Q: The target is the PX domain of mouse kinesin-like protein KIF16B: DPIKISIPRYVLCGQGKDEHFEFEVKISVLDETWTVFRRYSRFREMHKTLKLKYAELAALEFPPKKLFGNKDERVVAERRTHLEKYLREFFSVMLQSETSPLHINKVGLTLSKHT

The starting nanobody, numbered sequentially along its chain, is: EVQLVESGGGLVQAGGSLRLFCAASGFTVSNYVMAWLRQAPGKRREWVADISIEGRTDYADSVKDRFTISRDNAKNTVSLQMNSLKPEDTAIYFCARADEPFRILFFPGQPGFAYWGQGTQVTVSS

Backbone model:
């Protein structure tokens, strides 16, 4: 699998009314590894946008928006697990899709440092 | 026939400003996520800023509040206004068309599967 992804933890960010959790996303391609920090809403926006373009993504279970418990660590921990599973399935679908720039036959060129 | 041509680079003193331009042909810039990336000698190409189809902008922490990405749909161009330049901003700057939002979300430093120009050199002297 040319792309490995995990969400090993989450971090509380911001202060007061801007307080929110971000998920630490660890990405590995071959021997290169890096990390991004993203809040739940960025993943939800991506899923909503891409499922209209890639029908295969519409079948994936995306963790639902919650109206409460944003700061409840049990809720956030559950969301971390669900997002991690979602992202692994997301990349699996994108590696298999013939029209995806991440298709297994294209992914090496797509992610090449010197193209 | 997709082409991107960057211009506006040059030598500037620290604290100065430059405006980069990206002229696109073969496609309409407002139909894609457009981005600026940069590469310093011996370093990986890094994401600097992007503008979504809807016009929302996002910036790398190192340039936030100093750089502004914009587009002119009538001229089919993308610009990068760079203020308060520092020596560490010295790099070749590339304009890129990013076809998918996941590219920015998960691969901000990875230049694959986008179209690019040849780049324009920005050198910031102290």
């Amino acid at each position: 699998d040319p792309i490995k992804i995990s969400i090993p933890r989450y971090v509380l960010c911001g202060q007061g009314k801007d307080e929110h959790f971000e998920f630490e996303v660890k990405i590995s391609v071959l021997d290169e590894t890096w990390t991004v920090f993203r809040r739940y809403s960025r993943f939800r926006e991506m899923h909503k946008t891409l499922k209209l373009k890639y029908a295969e993504l519409a079948a994936l279970e995306f963790p639902p928006k919650k109206l409460f418990g944003n700061k409840d660590e049990r809720v956030v921990a559950e969301r971390r697990t669900h997002l991690e599973k979602y992202l692994r399935e997301f990349f699996s679908v994108m590696l298999q899709s013939e029209t995806s720039p991440l298709h297994i036959n294209k992914v090496g060129l797509t992610l090449s440092k010197h193209t | 026939e997709v082409q991107l041509v960057e211009s506006g680079g040059g030598l500037v003193q620290a604290g100065g400003s430059l405006r980069l331009f990206c002229a696109a042909s073969g496609f309409t810039v407002s139909n894609y996520v457009m981005a600026w990336l940069r590469q310093a000698p011996g370093k990986r190409r890094e994401w600097v800023a992007d503008i979504s189809i809807e016009g929302r902008t996002d910036y790398a922490d190192s340039v936030k509040d100093r750089f502004t990405i914009s587009r002119d749909n009538a001229k089919n161009t993308v610009s990068l206004q760079m203020n308060s330049l520092k020596p560490e901003d010295t790099a070749i700057y590339f304009c890129a068309r990013a076809d998918e939002p996941f590219r920015i979300l998960f691969f901000p430093g990875q230049p694959g599967f986008a179209y690019w120009g040849q780049g324009t050199q920005v050198t910031v002297s102290s």

A: All structures and binding effects discussed here are computed predictions rather than measurements.

Q: What happens with F102I/L105I/P111D in the binder's CDR3 loop?

A: The score is essentially unchanged, so the starting design stays. Ile102 keeps the phenylalanine's contacts with target Phe90 and Leu102 but loses Leu50, Met94 and Pro101. Ile105 retains a backbone hydrogen bond to target Arg38, while Asp111 gives up the proline's contact with target Lys113. The binder also shifts, breaking the salt bridge between its Glu100 and target Lys53.

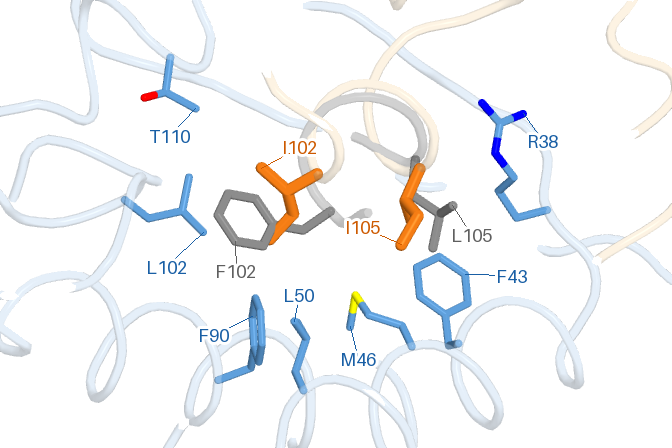
F102I/L105I near target Arg38, Met46 and Phe90, with old side chains gray, new ones orange and target residues blue. Throughout, dashed lines are the polar contacts of just the one model drawn; some don't hold up in repeat predictions, and the text doesn't count them.

Q: What about Q110D, also in CDR3?

A: It is disfavored by the calculation and dropped. Binder Gln110 rests against target Trp34. A shorter, charged aspartate may suit that aromatic neighbor poorly, but no reliable binding arrangement emerges to confirm this.

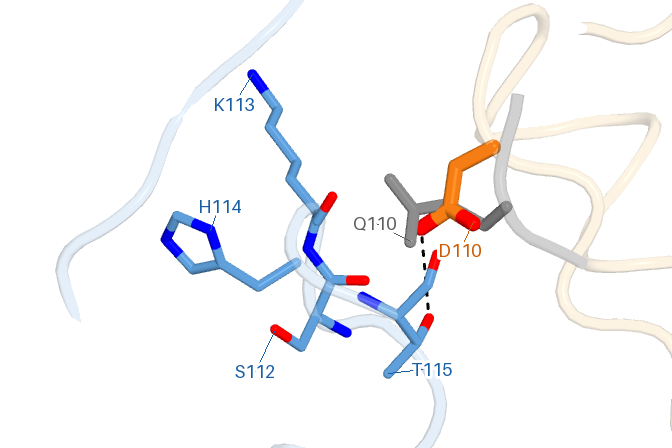
Q110D near target Lys113 and His114, with the old binder overlaid on the new pose.

Q: And R56I, in CDR2?

A: This replacement is far superior by the score and gives the best design so far. Arg56 forms a salt bridge with target Glu45; isoleucine instead lies against Ser41 and Arg42 on the same helix. The backbones of binder Ile53 and Glu54 now hydrogen-bond to that glutamate. Removing a positive charge near target Arg42 plausibly helps the loop settle.

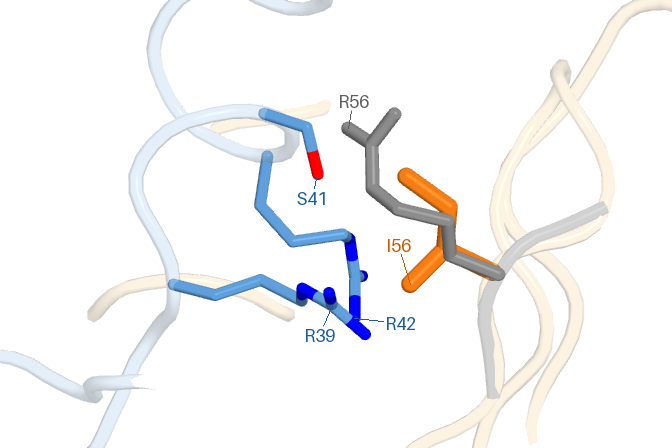
R56I beside target Arg39, Ser41 and Arg42, with the old binder overlaid on the new pose.

Q: How does F102I/L105I/G109N fare on that background?

A: The calculation favors it, and all three replacements carry forward. Ile102 holds target Leu50, Phe90 and Leu102 while releasing Pro101, and Ile105 stays against target Arg42 and Met46. Binder position 109 makes no lasting contact either way. Elsewhere, target Arg38 gains a salt bridge to binder Asp50 and packing from Trp47 and Asp58. No single replacement can take the credit.

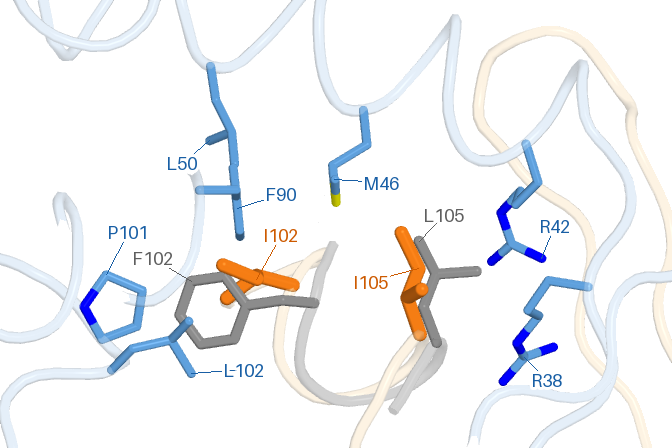
F102I/L105I among target Arg42, Met46, Leu50 and Phe90.

Q: What does E54D/I56D/Q110F do?

A: It is strongly disfavored by the calculation and discarded. Beforehand, binder Glu54 pairs with target Lys48, Ile56 lies along target Arg39, Ser41 and Arg42, and Gln110 touches target Leu111. The variant cannot be placed with confidence, so its contacts offer no explanation.

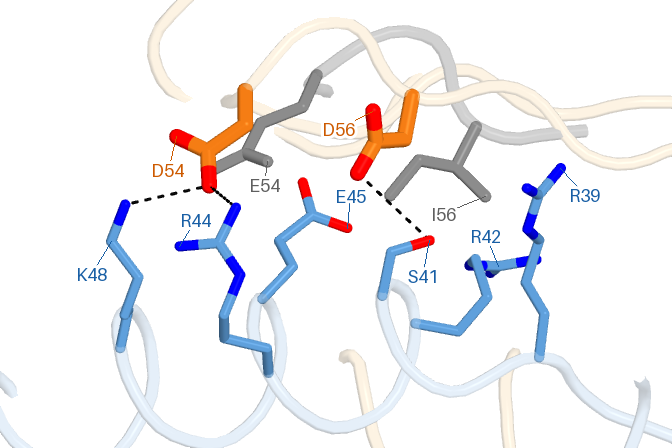
E54D/I56D near target Ser41, Arg42, Glu45 and Lys48.

Q: Suppose the step is E54D/I56D/R103G?

A: That is far inferior by the score and is not kept. Asp54 loses the salt bridge to target Lys48 yet remains near negatively charged Glu45. Asp56 trades the isoleucine's packing for a hydrogen bond to target Ser41, and binder Asp50 and Asp58 lose salt bridges. Gly103 gives up only glancing contacts, which suggests that the cost lies mainly in CDR2.

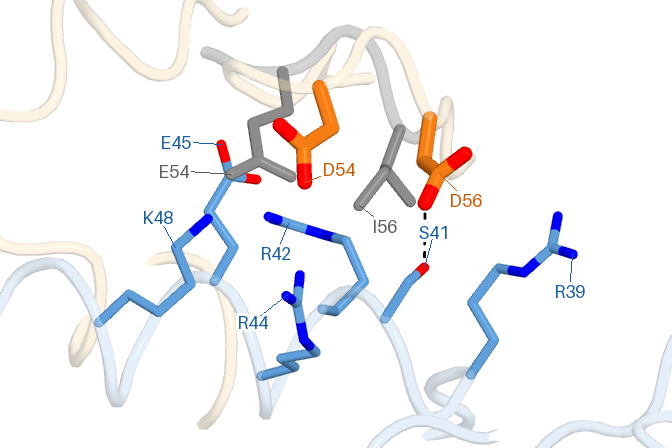
E54D/I56D beside target Arg39, Ser41, Glu45 and Lys48.

Q: What comes of I53P/I56D/I102F?

A: The calculation strongly disfavors it, so the design stands. Pro53, which lacks a backbone NH, loses the hydrogen bond to target Glu45, and Asp56 abandons the isoleucine's contacts to sit against that like-charged glutamate. Phe102 reaches target Met94 and Pro101 but leaves Leu50. The disturbed CDR2 is a likely cause, though it is not isolated.

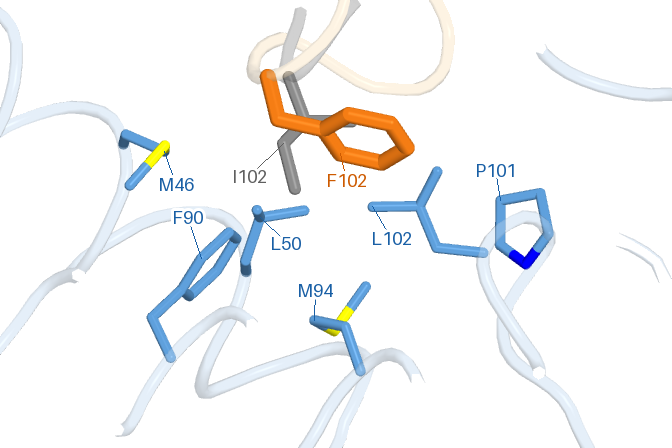
I102F among target Phe90, Met94, Pro101 and Leu102.

Q: How about R103L/I104P/P111D, all in CDR3?

A: Superior by the score, this becomes the best design so far. Leu103 rests on target Thr110, which the arginine only brushes. Pro104 preserves the backbone hydrogen bond to target Arg38 and may stiffen the loop, while Asp111, like the proline before it, only grazes the target. Binder Ile102 gains target Phe91 and loses Leu50, and salt bridges to target Arg38 disappear. The individual contributions remain unresolved.

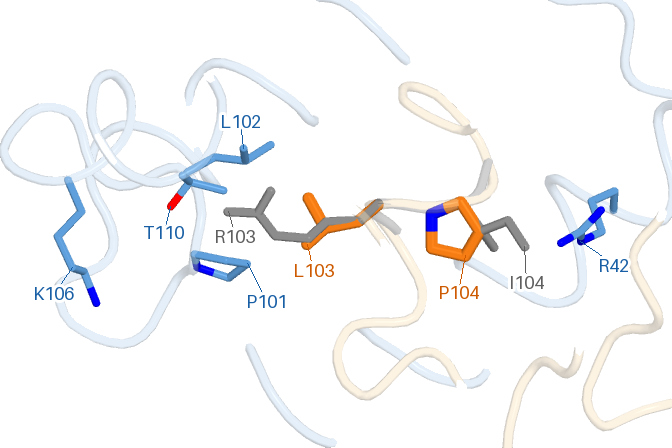
R103L/I104P near target Arg42, Pro101 and Thr110.

Q: Where does I105L/Q110E/D111P lead?

A: To a design far inferior by the score, which is set aside. Leu105 makes the same contacts as isoleucine. Glu110 exchanges the glutamine's hydrogen bond to target His114 for packing, and Pro111 meets target Lys113. Binder Ile102 slips off target Phe91 and Met94 toward Leu50 and Pro101, but these changes do not clearly explain so large a drop.

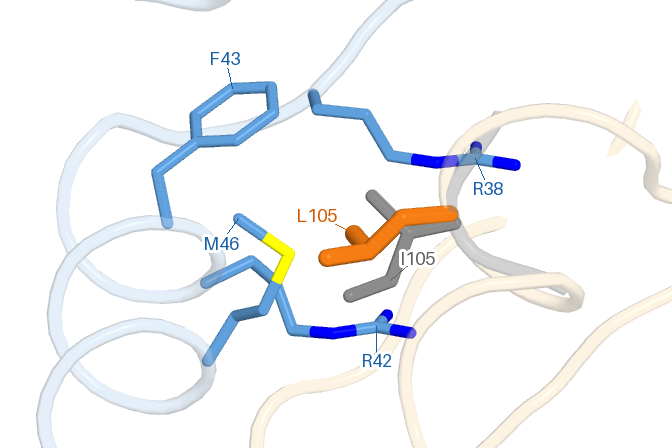
I105L beside target Arg38, Arg42, Phe43 and Met46.

Q: And D50Q/I53L/I56Y, in CDR2?

A: It is heavily disfavored by the calculation and left behind. Neutral Gln50 loses the salt bridge to target Arg42, and Leu53 loses the backbone hydrogen bond to target Glu45. Tyr56 keeps the isoleucine's partners and adds a hydrogen bond to target Ser41, but binder Asp58 and Lys64 lose salt bridges to target Arg42 and Glu22. The lost charge pairing may outweigh the new contacts.

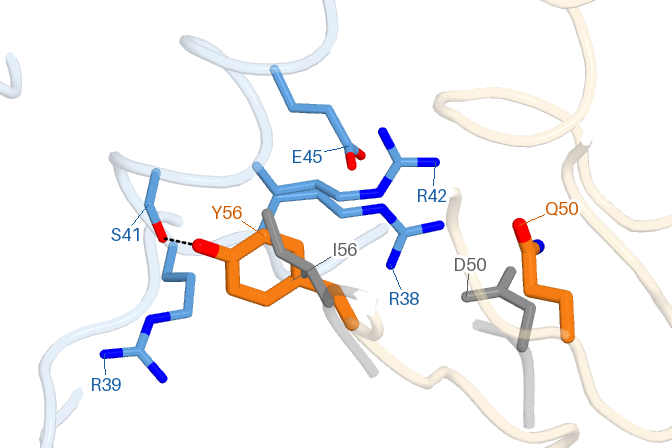
I56Y/D50Q near target Arg38, Ser41, Arg42 and Glu45.

Q: What is the effect of I102K alone?

A: By the score it is far inferior, so isoleucine stays. Binder Ile102 nestles among target Phe90, Phe91, Met94 and Leu102, whereas the lysine variant yields no trustworthy pose. Burying a charge in that hydrophobic patch is probably too costly.

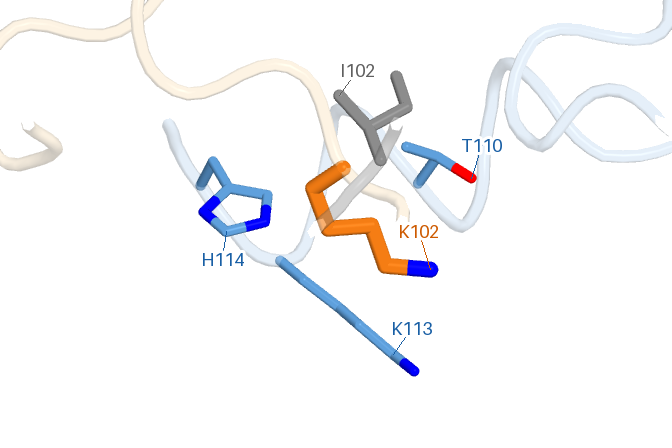
I102K with target Thr110, Lys113 and His114, the old binder overlaid on the new pose.

Q: And I105Q alone?

A: The calculation disfavors it, and it is not adopted. Gln105 keeps the backbone hydrogen bond to target Arg38 and the contact with Met46, but hydrogen-bonds to Arg42 instead of packing against it. Binder Ile102 also loses target Phe91. Nonpolar packing seems more valuable here than an added polar bond.

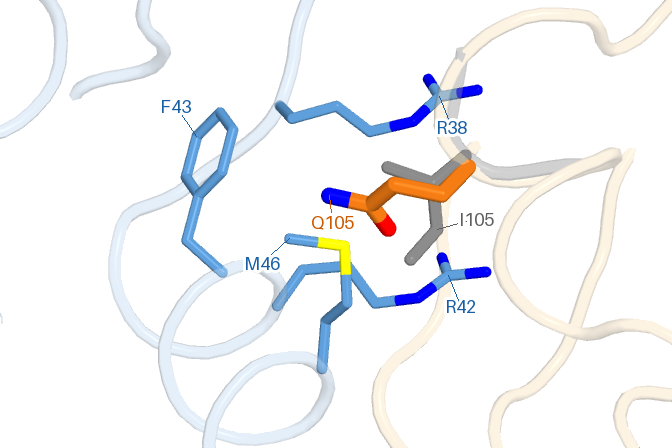
I105Q beside target Arg38, Arg42 and Met46.

Q: How does I53P/E100D/I105L compare?

A: It scores about level, leaving the best design so far in place. Pro53 loses the backbone hydrogen bond to target Glu45, the shorter Asp100 loses the salt bridge to target Lys53, and Leu105 matches the isoleucine's contacts. New salt bridges from binder Asp50 and Asp58 to target Arg38 may compensate. Evidently Pro53 and Leu105 can be tolerated in some combinations.

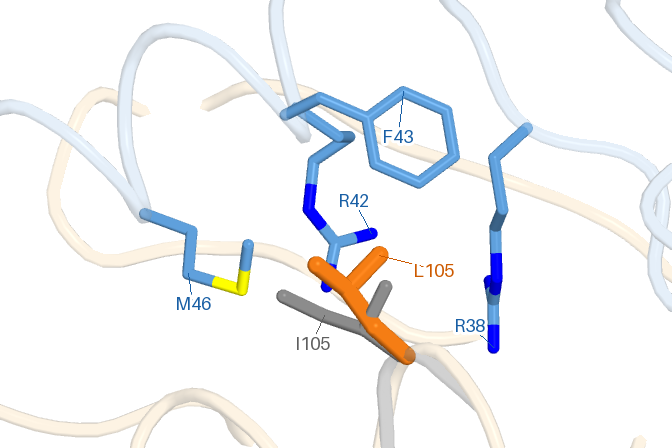
I105L among target Arg38, Arg42, Phe43 and Met46.

Q: What follows from I53T/I105W/Q110K?

A: This step is strongly disfavored by the calculation and dropped. Thr53 adds a hydrogen bond to target Glu45, Trp105 extends to that same residue, and Lys110 adds a salt bridge to target Glu32. However, binder Ile102 loses target Phe90 and Phe91. The bulky tryptophan might displace CDR3 from the hydrophobic patch, although the other replacements could contribute.

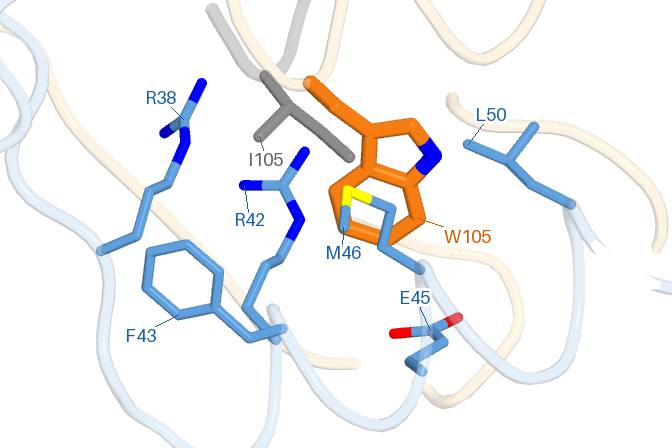
I105W near target Arg42, Glu45 and Met46.

Q: What about D50Y/I56S/L103Y?

A: It comes out far inferior by the score and is not retained. It replaces the binder side chains that pair with target Arg42, cover Arg39 and Ser41, and touch Thr110. Losing those interactions may matter, but without a dependable pose the cause stays uncertain.

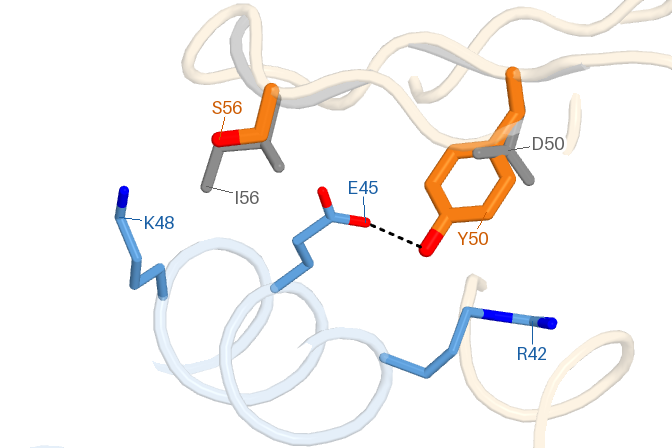
I56S/D50Y near target Arg42, Glu45 and Lys48, with the old binder overlaid on the new pose.

Q: Which design is best overall?

A: The one carrying R56I/F102I/R103L/I104P/L105I/G109N/P111D, which is far superior to the start by the score and has a confidently predicted interface: EVQLVESGGGLVQAGGSLRLFCAASGFTVSNYVMAWLRQAPGKRREWVADISIEGITDYADSVKDRFTISRDNAKNTVSLQMNSLKPEDTAIYFCARADEPILPIFFPNQDGFAYWGQGTQVTVSS

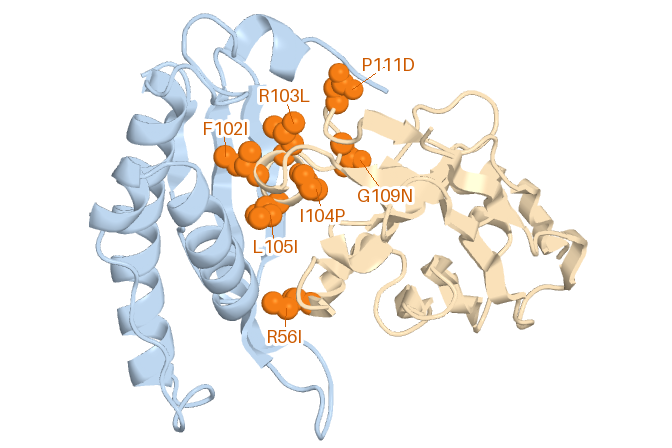
The whole final complex, with the target pale blue, the binder pale orange and side chains that differ from the start as orange spheres.

Q: What does this target want from a binder?

A: The predictions favor a hydrophobic CDR3. Binder Ile102 fits the patch around target Phe90, and isoleucine or leucine at 105 lies against target Arg42 and Met46, while the backbone at 104 and 105 hydrogen-bonds to target Arg38. Binder Phe106 and Phe107, never varied, cover a nonpolar surface that includes target Trp34, Phe43 and Phe91.

In CDR2, the clearest predicted gain is isoleucine at 56. Around it, the preferred design pairs binder Asp50 and Asp58 with target Arg42, pairs binder Glu54 with target Lys48, and offers backbone hydrogen bonds to target Glu45.

Single replacements argue against lysine at binder position 102, glutamine at 105 and aspartate at 110. Aspartate, serine or tyrosine at 56 and tryptophan at 105 are also suspect, though they appear only in combinations. Extra polar contacts do not seem to improve predicted binding when hydrophobic packing is lost along the way.